The target is a tripartite tricarboxylate transporter substrate binding protein from Streptosporangiales, possibly just one domain of it.

Target sequence: MRRRRFFAWGLGLAACAAGCGTQHVTGGATGLRARFVINPGGRRWNPIGQAFVSAARATGYQTGTGTKVTLTGLPALAAAELNNGQTLLDSATPLSRLAGDVEVVVVPANSRFKDFADFGAHLLTRPGQTLLAGGPQGAPDHLLFGLIAKGLGADTRQVDYTGYPSSQEAVVALLSGKAAAAAGLLADWRESIAKGRVRALAVSSAVRLPDFDVPTLLESGVRVDFADWTAAFGPDDMPDESRESAIRMCEDVTGSPGWLAACRASGWISIPLSGDDFARWLGSEVERTRAVLRDLGLVDATKATTCWGSCGNGH

The starting design is a helical minibinder of 69 residues: MKKYNDDEKMKLLYELVQRHRGHLTNEDIDALLDFFFDDDKTNEDFVQYMADFFRDNVGITFEEFLEEL

Co-folded model of the target and the binder:
């Protein structure tokens, strides 16, 4: 089995998180009596939730009672935008971005596409003839292809994507010729890459992963920095003191050796961003997600009440 | 005995997964992939593997499956 060195790159030194908080770091060992109930927002976040709880305890926080903290991420944001419904993100206090799962764009080993440039040229000029695969429609893998198409200047509405219920089904679809390329979590495609069944054309991270000689989308001329990110949220309308205490806990945890080790072991990139910086980033992320879903034709740009009789939805 | 090239094998794998997903675990699919990419396997090995796999996991014969296609 191949050595797992490339996730160490995700040690994203949380410079922002360490900035101006130096004074109350002095009380960390004696002042870590705040209590938190830390829950995953769904089964998808169970592993990262367990790692976060373990790291919080190792850092001196008591868990199991206290202020509720929920871990959720991009899949939940995308689902909310697809369904035009309220999510935890709409009625929750943003605390901190924690980590991300890196995405990869892959092709079969015998693919005609030698590199990302070949794939990108084909997608740009023949989007409807470039068959794409990944997870469910409107989920992060589909968003990534929409962002890639937009970044290349391709007609994003013509992107030809088939969603599959699981990564294994997407792997089979790619290898059987039902798609020319696929996107997915690197963790789900790592085995097929290692065994030489597929070739990775690009990774979605801002920088290359350690010991993984695959260019980023940025290096390939596509202005996309993308992760299937996970973040922490508090209850709606948190008192300022409780909010700042929870943010400090997230900063302490994401800076901890136990957390960084968990990220390496699990292949997550460490991308901490806390407090107001996270809230601003999240606002931009919501707008980007909404825009790409519209460009893909998965949500209505508008639903005007002044339409004659009926309004087309694009289904 | 019919000889299957790599493209035919992969298309059969796709059809197996699409038509009979409810009889397969993710581990079954991973095992099928491992078998299909094993360069040491002959066509006779492939036919026998599929016959055994259908008998043990799907509940129809490989021949019955081929007739569906």
């Amino acid at each position: 089995m191949r050595r797992r060195r490339f996730f160490a790159w995700g040690l994203g030194l949380a410079a922002c998180a360490a900035g101006c908080g130096t004074q109350h770091v002095t009380g960390g060992a004696t002042g870590l009596r705040a209590r938190f109930v830390i829950n995953p927002g769904g089964r998808r976040w169970n592993p990262i939730g367990q790692a976060f709880v373990s790291a919080a305890r190792a850092t001196g926080y008591q868990t199991g009672t206290g202020t509720k903290v929920t871990l959720t991420g991009l899949p939940a944001l995308a689902a909310a935008e697809l369904n035009n419904g309220q999510t935890l993100l709409d009625s929750a206090t943003p605390l901190s971005r924690l980590a991300g799962d890196v995405e990869v764009v892959v092709v079969p080993a015998n693919s005609r596409f030698k590199d990302f440039a070949d794939f990108g040229a084909h997608l740009l000029t023949r989007p409807g003839q470039t068959l794409l695969a990944g997870g469910p429609q409107g989920a992060p893998d589909h968003l990534l292809f929409g962002l890639i198409a937009k970044g290349l200047g391709a007609d994003t509405r013509q992107v030809d994507y088939t969603g599959y219920p699981s990564s294994q089904e997407a792997v089979v679809a790619l290898l059987s010729g039902k798609a020319a390329a696929a996107a997915g979590l690197l963790a789900d495609w790592r085995e097929s890459i290692a065994k030489g069944r597929v070739r990775a054309l690009a990774v979605s991270s801002a920088v290359r992963l350690p010991d993984f000689d695959v260019p980023t989308l940025l290096e390939s001329g596509v202005r996309v920095d993308f992760a299937d990110w996970t973040a922490a949220f508090g209850p709606d309308d948190m008192p300022d003191e409780s909010r700042e205490s929870a943010i400090r806990m997230c900063e302490d945890v994401t800076g901890s050796p136990g957390w960084l080790a968990a990220c390496r072991a699990s292949g997550w990139i460490s991308i901490p961003l806390s407090g107001d910086d996270f809230a601003r980033w999240l606002g931009s992320e919501v707008e980007r997600t909404r825009a790409v879903l519209r460009d893909l034709g998965l949500v209505d740009a508008t639903k005007a009440t002044t339409c004659w009789g009926s309004c087309g939805n694009g289904h | 005995m019919k000889k299957y090239n790599d493209d035919e094998k992969m298309k059969l794998l796709y059809e197996l997964v699409q038509r009979h997903r409810g009889h397969l675990t993710n581990e079954d699919i991973d095992a099928l992939l491992d078998f299909f990419f094993d360069d040491d396997k002959t066509n006779e090995d492939f036919v026998q593997y599929m016959a055994d796999f259908f008998r043990d996991n799907v509940g129809i014969t490989f021949e019955e499956f081929l007739e569906e296609l």

The site is a largely helical stretch of the target from Y164 to K178, together with K195 and R197. It offers greasy side chains such as V172 and L175 among polar and charged ones, and the binder faces it with its first two helices. Every structure and outcome here is computed, so what I say about binding is prediction, not measurement.

We begin with H to K at position 23, a binder loop residue with no steady target contact. The result is a predicted gain, and this becomes the current lead. The lysine makes no steady contact either, but binder R21 now rests on target P165, and binder N26 hydrogen bonds to target S166. Perhaps the loop settles differently.

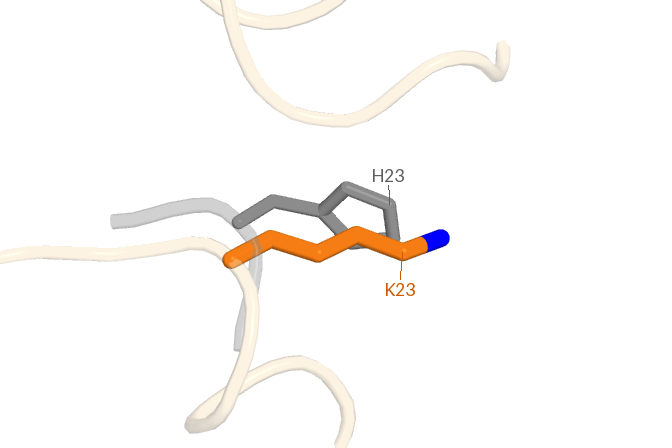
H to K at position 23, with no target residue near enough to draw; close-ups show old side chains in gray, new ones in orange and target residues in blue. These views use one predicted model apiece and draw its polar contacts as dashes; the text counts only contacts that most of the models share.

The next step pairs I to V at position 29 with D to A at position 30, in helix 2. Both old residues lie against target Q168, and D30 hydrogen bonds to it. The predicted loss is large, and no reliable binding arrangement emerges. Trimming both probably leaves Q168 poorly held, though I cannot divide the blame.

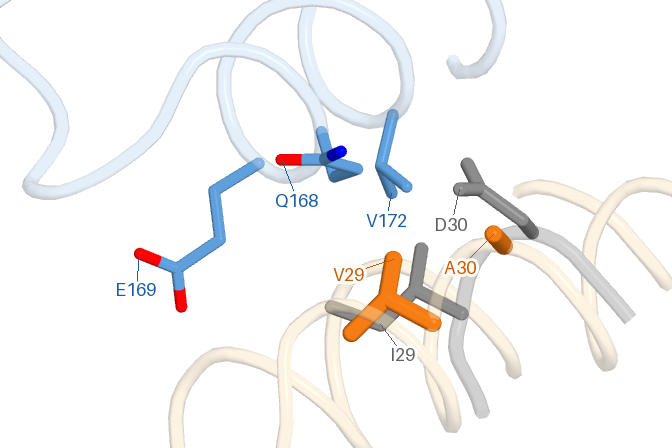
I to V at position 29 and D to A at position 30, with target Q168, E169 and V172.

In helix 1 comes Y to H at position 14. This tyrosine hydrogen bonds to target Y164 and nestles among Y164, V172, A173, S176 and K178. The modelled interface deteriorates sharply. Histidine keeps only S176 and K178, suggesting that a smaller, more polar ring cannot fill this spot.

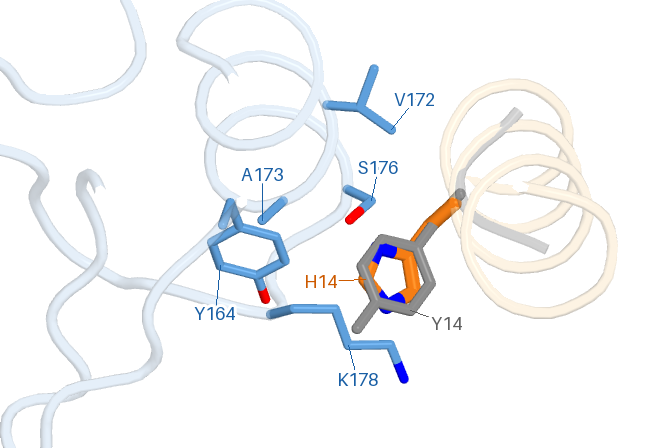
Y to H at position 14, with target Y164, V172, A173, S176 and K178.

Y to H at position 14 is then combined with N to D at position 26, where the asparagine hydrogen bonds to target S166 and Q168. This brings a large predicted loss. The histidine again misses Y164 and V172, while the aspartate keeps only the hydrogen bond to S166. Since the histidine is costly alone, we learn little about position 26.

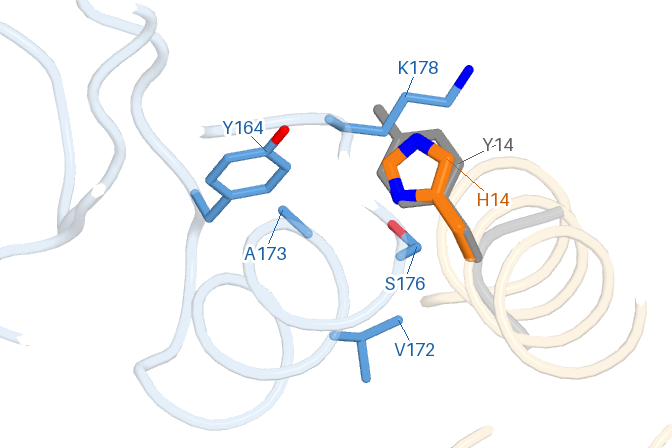
Y to H at position 14 in the double mutant, beside target Y164, V172, A173, S176 and K178.

Now take K to L at position 9, in helix 1, and D to E at position 56, in helix 3. Neither old residue steadily touches the target. The modelled interface improves, and both mutations join the current lead. The new residues also stay out of contact, but binder D30 gains a salt bridge and a backbone hydrogen bond with target R197, which binder L33 also reaches. Contacts from binder Y14 to S176 and binder R21 to E169 loosen. The benefit looks indirect and could come from either mutation.

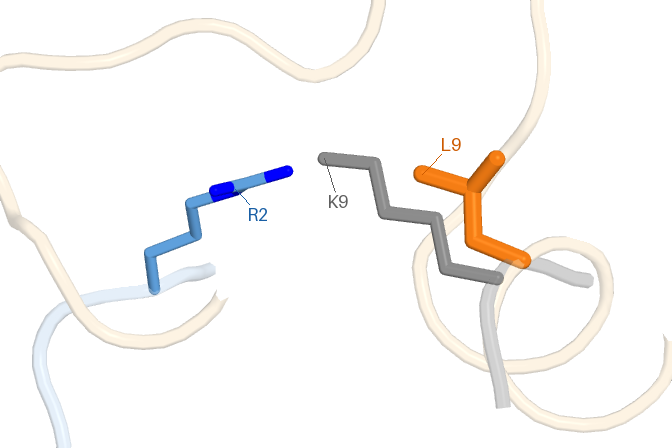
K to L at position 9, with the old binder laid onto the new pose and target R2 drawn.

The following step makes Y to F at position 14, removing the hydroxyl from the ring beside target Y164, and F to S at position 36, which has no steady contact. The prediction is essentially unchanged, and the current lead stays. Phenylalanine loses the hydrogen bond but keeps the packing and adds S176; the serine makes no steady contact. Set against histidine, this suggests that a large hydrophobic ring matters more than the hydrogen bond.

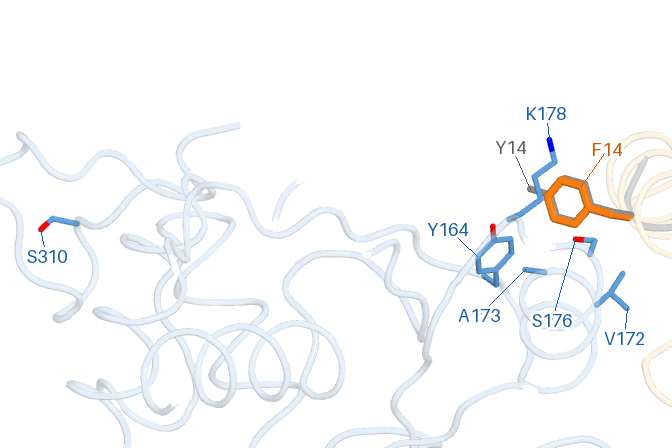
Y to F at position 14, with target Y164, V172, A173, S176 and K178.

With E to G at position 15, we remove a helix 1 side chain that only grazes target K178. The modelled interface holds level, and the mutation is not kept. Glycine has no steady contact, so that glancing touch was probably worth little.

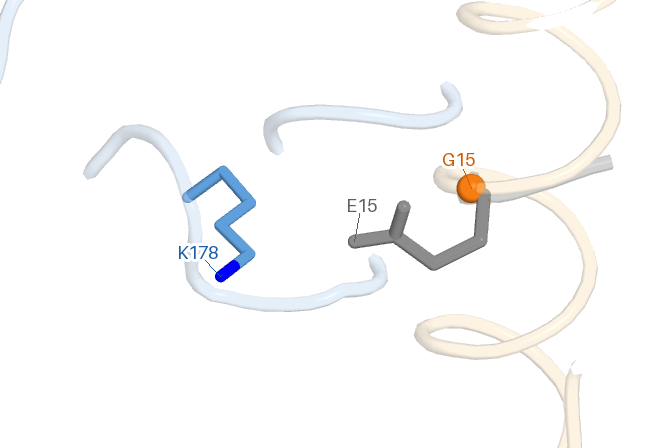
E to G at position 15, with target K178.

Next are R to K at position 21 and F to M at position 36. The loop arginine lies on target P165 and forms a salt bridge with E169, while F36 is out of contact. A large predicted loss follows. Lysine hardly reaches E169 and leaves P165, and the methionine makes no steady contact. Charge alone seems insufficient; arginine's reach and broad, flat tip probably matter, although the methionine may contribute to the loss.

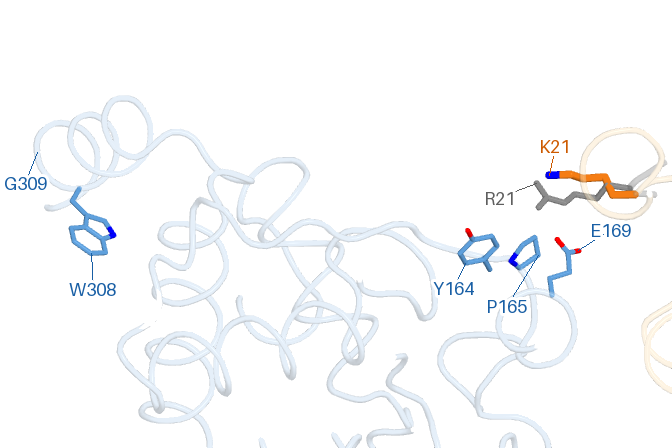
R to K at position 21, with target Y164, P165 and E169.

Helix 2 then receives I to T at position 29, against target Q168, and F to E at position 37, whose ring lies on target L175 and R197. The modelled interface deteriorates badly. Threonine still touches Q168, and the glutamate forms a salt bridge with R197, but it abandons L175, and binder D30 lets go of Q168. New salt bridges, including others to target K178 and K195, apparently do not repay the lost packing and hydrogen bond.

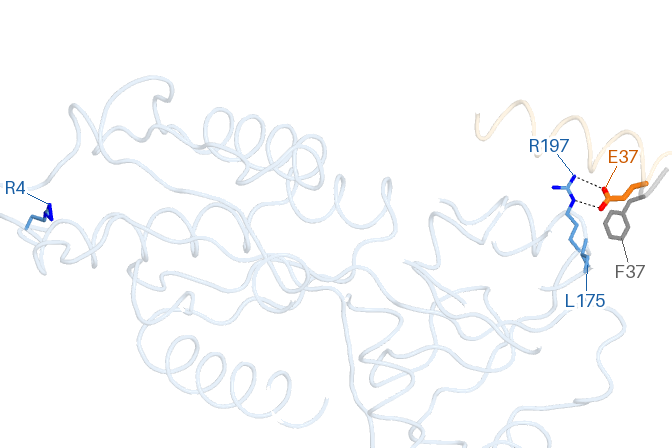
F to E at position 37, with target L175 and R197.

Another step combines I to M at position 29, beside target Q168, with L to Y at position 33, where leucine fits against target V171, V172 and R197. The predicted loss is severe, with no dependable placement of the binder. There are no new contacts to interpret, but a bulky tyrosine may crowd the valines, and a flexible methionine may fit less well.

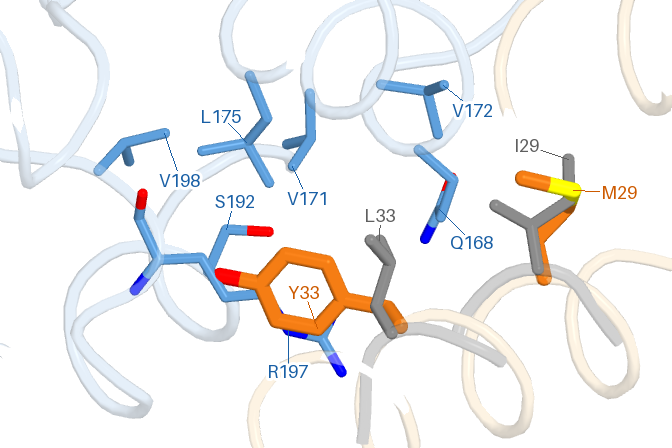
L to Y at position 33 and I to M at position 29, laid onto the earlier pose near target Q168, V171, V172 and R197.

That same leucine changes in L to F at position 33, alongside D to E at position 39, a loop residue without steady contact. Here the modelled interface deteriorates greatly. The binder shifts: phenylalanine touches target V172 and L175 but leaves V171 and R197, and binder L13 loses V172. The glutamate merely brushes target R5. I suspect the ring is too bulky for the leucine's place.

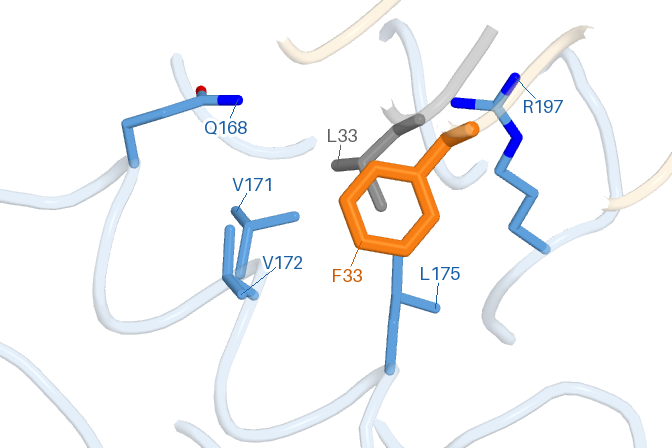
L to F at position 33, with target V171, V172, L175 and R197.

Then come Q to I at position 18, where the helix 1 glutamine skims target Y164 and E169, and V to I at position 58, out of contact in helix 3. This gives a predicted gain, and both enter the current lead. I18 packs against Y164, while I58 stays clear of the target. Binder Y14 regains S176 and binder R21 its packing on E169; binder D30 gives up R197 but also escapes the like charge of target E191. A hydrophobic side chain against the tyrosine ring is a plausible cause, though it is not tested alone.

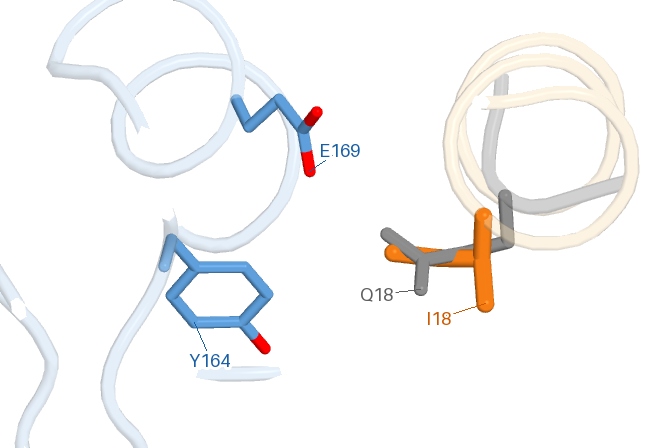
Q to I at position 18, with target Y164 and E169.

The next pair is I to Y at position 29, on target Q168, and D to L at position 34, whose aspartate forms salt bridges with target K195 and R197. We get a large predicted loss and no trustworthy pose. Leucine cannot pair with those positive charges, and tyrosine may be too big; either could be responsible.

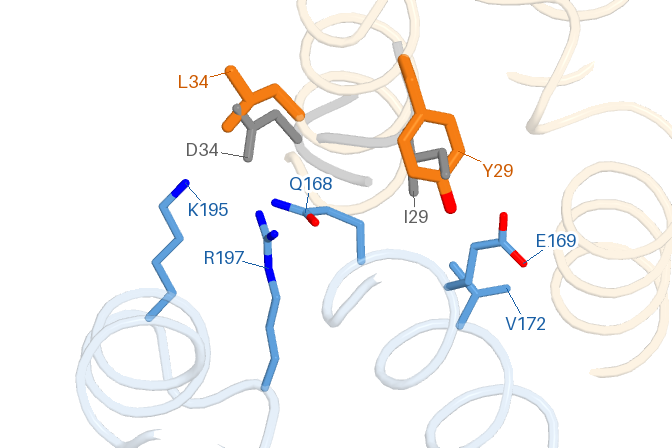
I to Y at position 29 and D to L at position 34, laid onto the earlier pose near target Q168, K195 and R197.

R to H at position 21 comes with D to A at position 30, replacing the binder's partners for target P165 and E169, and for Q168, respectively. The modelled interface deteriorates markedly. Histidine keeps P165 without the salt bridge, and alanine has no steady contact. Both lost polar interactions probably count.

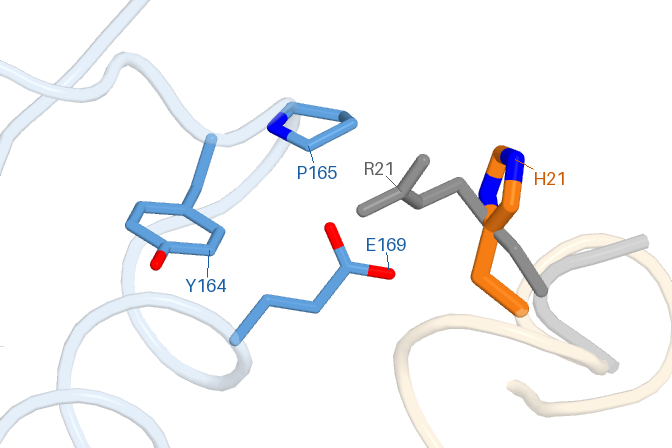
R to H at position 21, with target Y164, P165 and E169.

Then we have L to N at position 33 and F to T at position 37, where the old residues cover target V172, L175 and R197. The outcome is a heavy predicted loss. The binder adopts a different pose, with the asparagine hydrogen bonding to the backbone of target L124 and both new residues near T125. Small polar side chains presumably cannot hold the original hydrophobic patch.

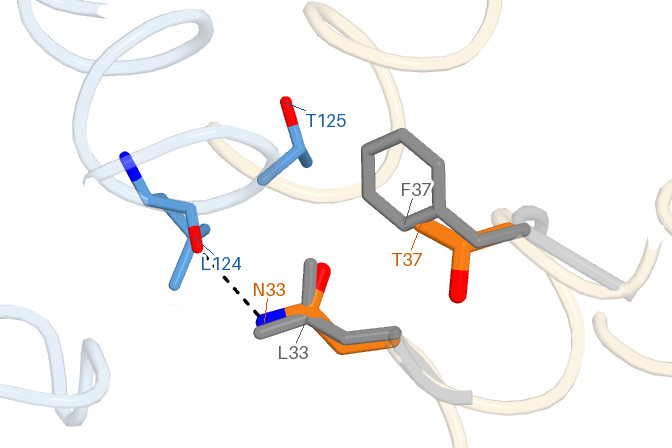
L to N at position 33 and F to T at position 37, with the old binder laid onto the new pose near target L124 and T125.

Back in helix 1, K to S at position 11 replaces a lysine that just brushes target S176. There is no appreciable predicted change, so the current lead stands. Serine touches S176 just as lightly, as one might expect at the rim of an interface.

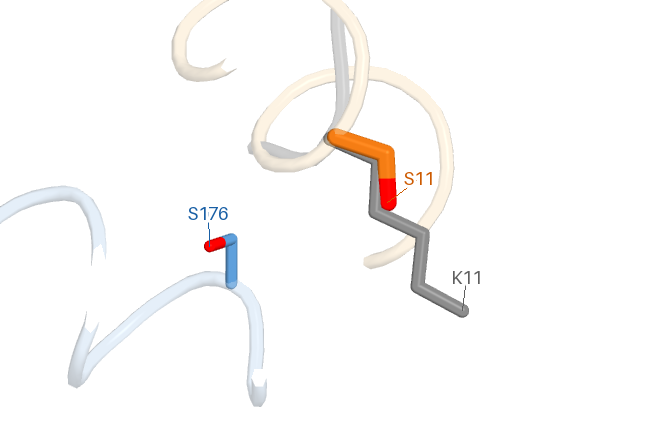
K to S at position 11, with target S176.

R to M at position 21 and D to K at position 30 replace the salt bridge partner of target E169 and the hydrogen bond partner of target Q168. The modelled interface deteriorates steeply. Methionine preserves the packing on P165 and E169 but has no charge. Lysine pairs with target E191 yet loses the hydrogen bond to Q168, and binder D34 now sits near E191's like charge. Packing and a substitute salt bridge seem unable to replace the original polar pairs.

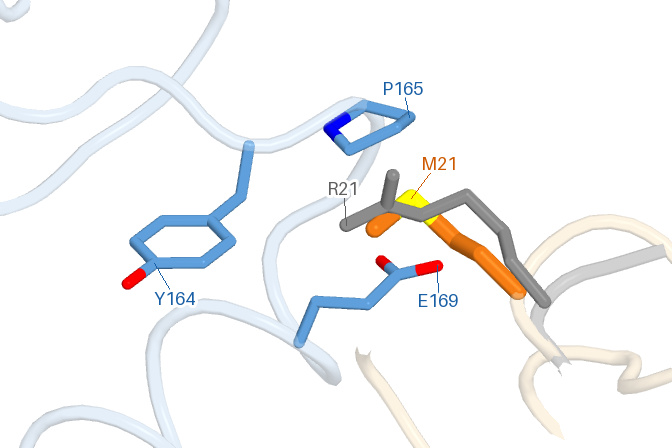
R to M at position 21, with target Y164, P165 and E169.

The best design overall carries L9, I18, K23, E56 and I58. It shows a large predicted gain over the start and a confidently modelled interface, although only I18 among these steadily touches the target.

Final sequence: MKKYNDDELMKLLYELVIRHRGKLTNEDIDALLDFFFDDDKTNEDFVQYMADFFRENIGITFEEFLEEL

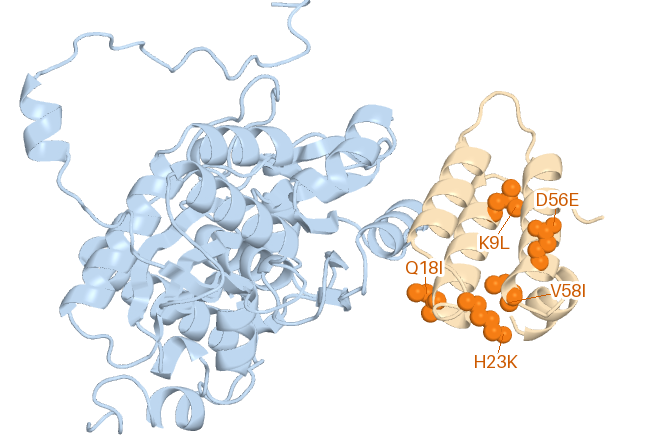
The final complex, with the target pale blue, the binder pale orange and side chains that differ from the start as orange spheres.

The predictions favor a hydrophobic center with matched polar edges. Binder position 14 wants a large aromatic ring, tyrosine or apparently phenylalanine, between target Y164 and V172, with isoleucine at 18 probably helping to cover Y164. Binder L33 on target V172 and binder F37 on target L175 and R197 continue that surface, supported by M10 and L13, which were never varied. At the edges, the models favor binder R21 for target E169, N26 for S166, I29 and D30 for Q168, and D34 for K195 and R197. Most of these preferences come from paired mutations, so they are less certain than the one at 14.

They disfavor histidine at 14, aromatic bulk at 33, polar replacements at 33 and 37, and trading established contacts for new salt bridges. Binder positions 11 and 15 look tolerant, and positions outside the interface are worth exploring, since some predicted gains arise there.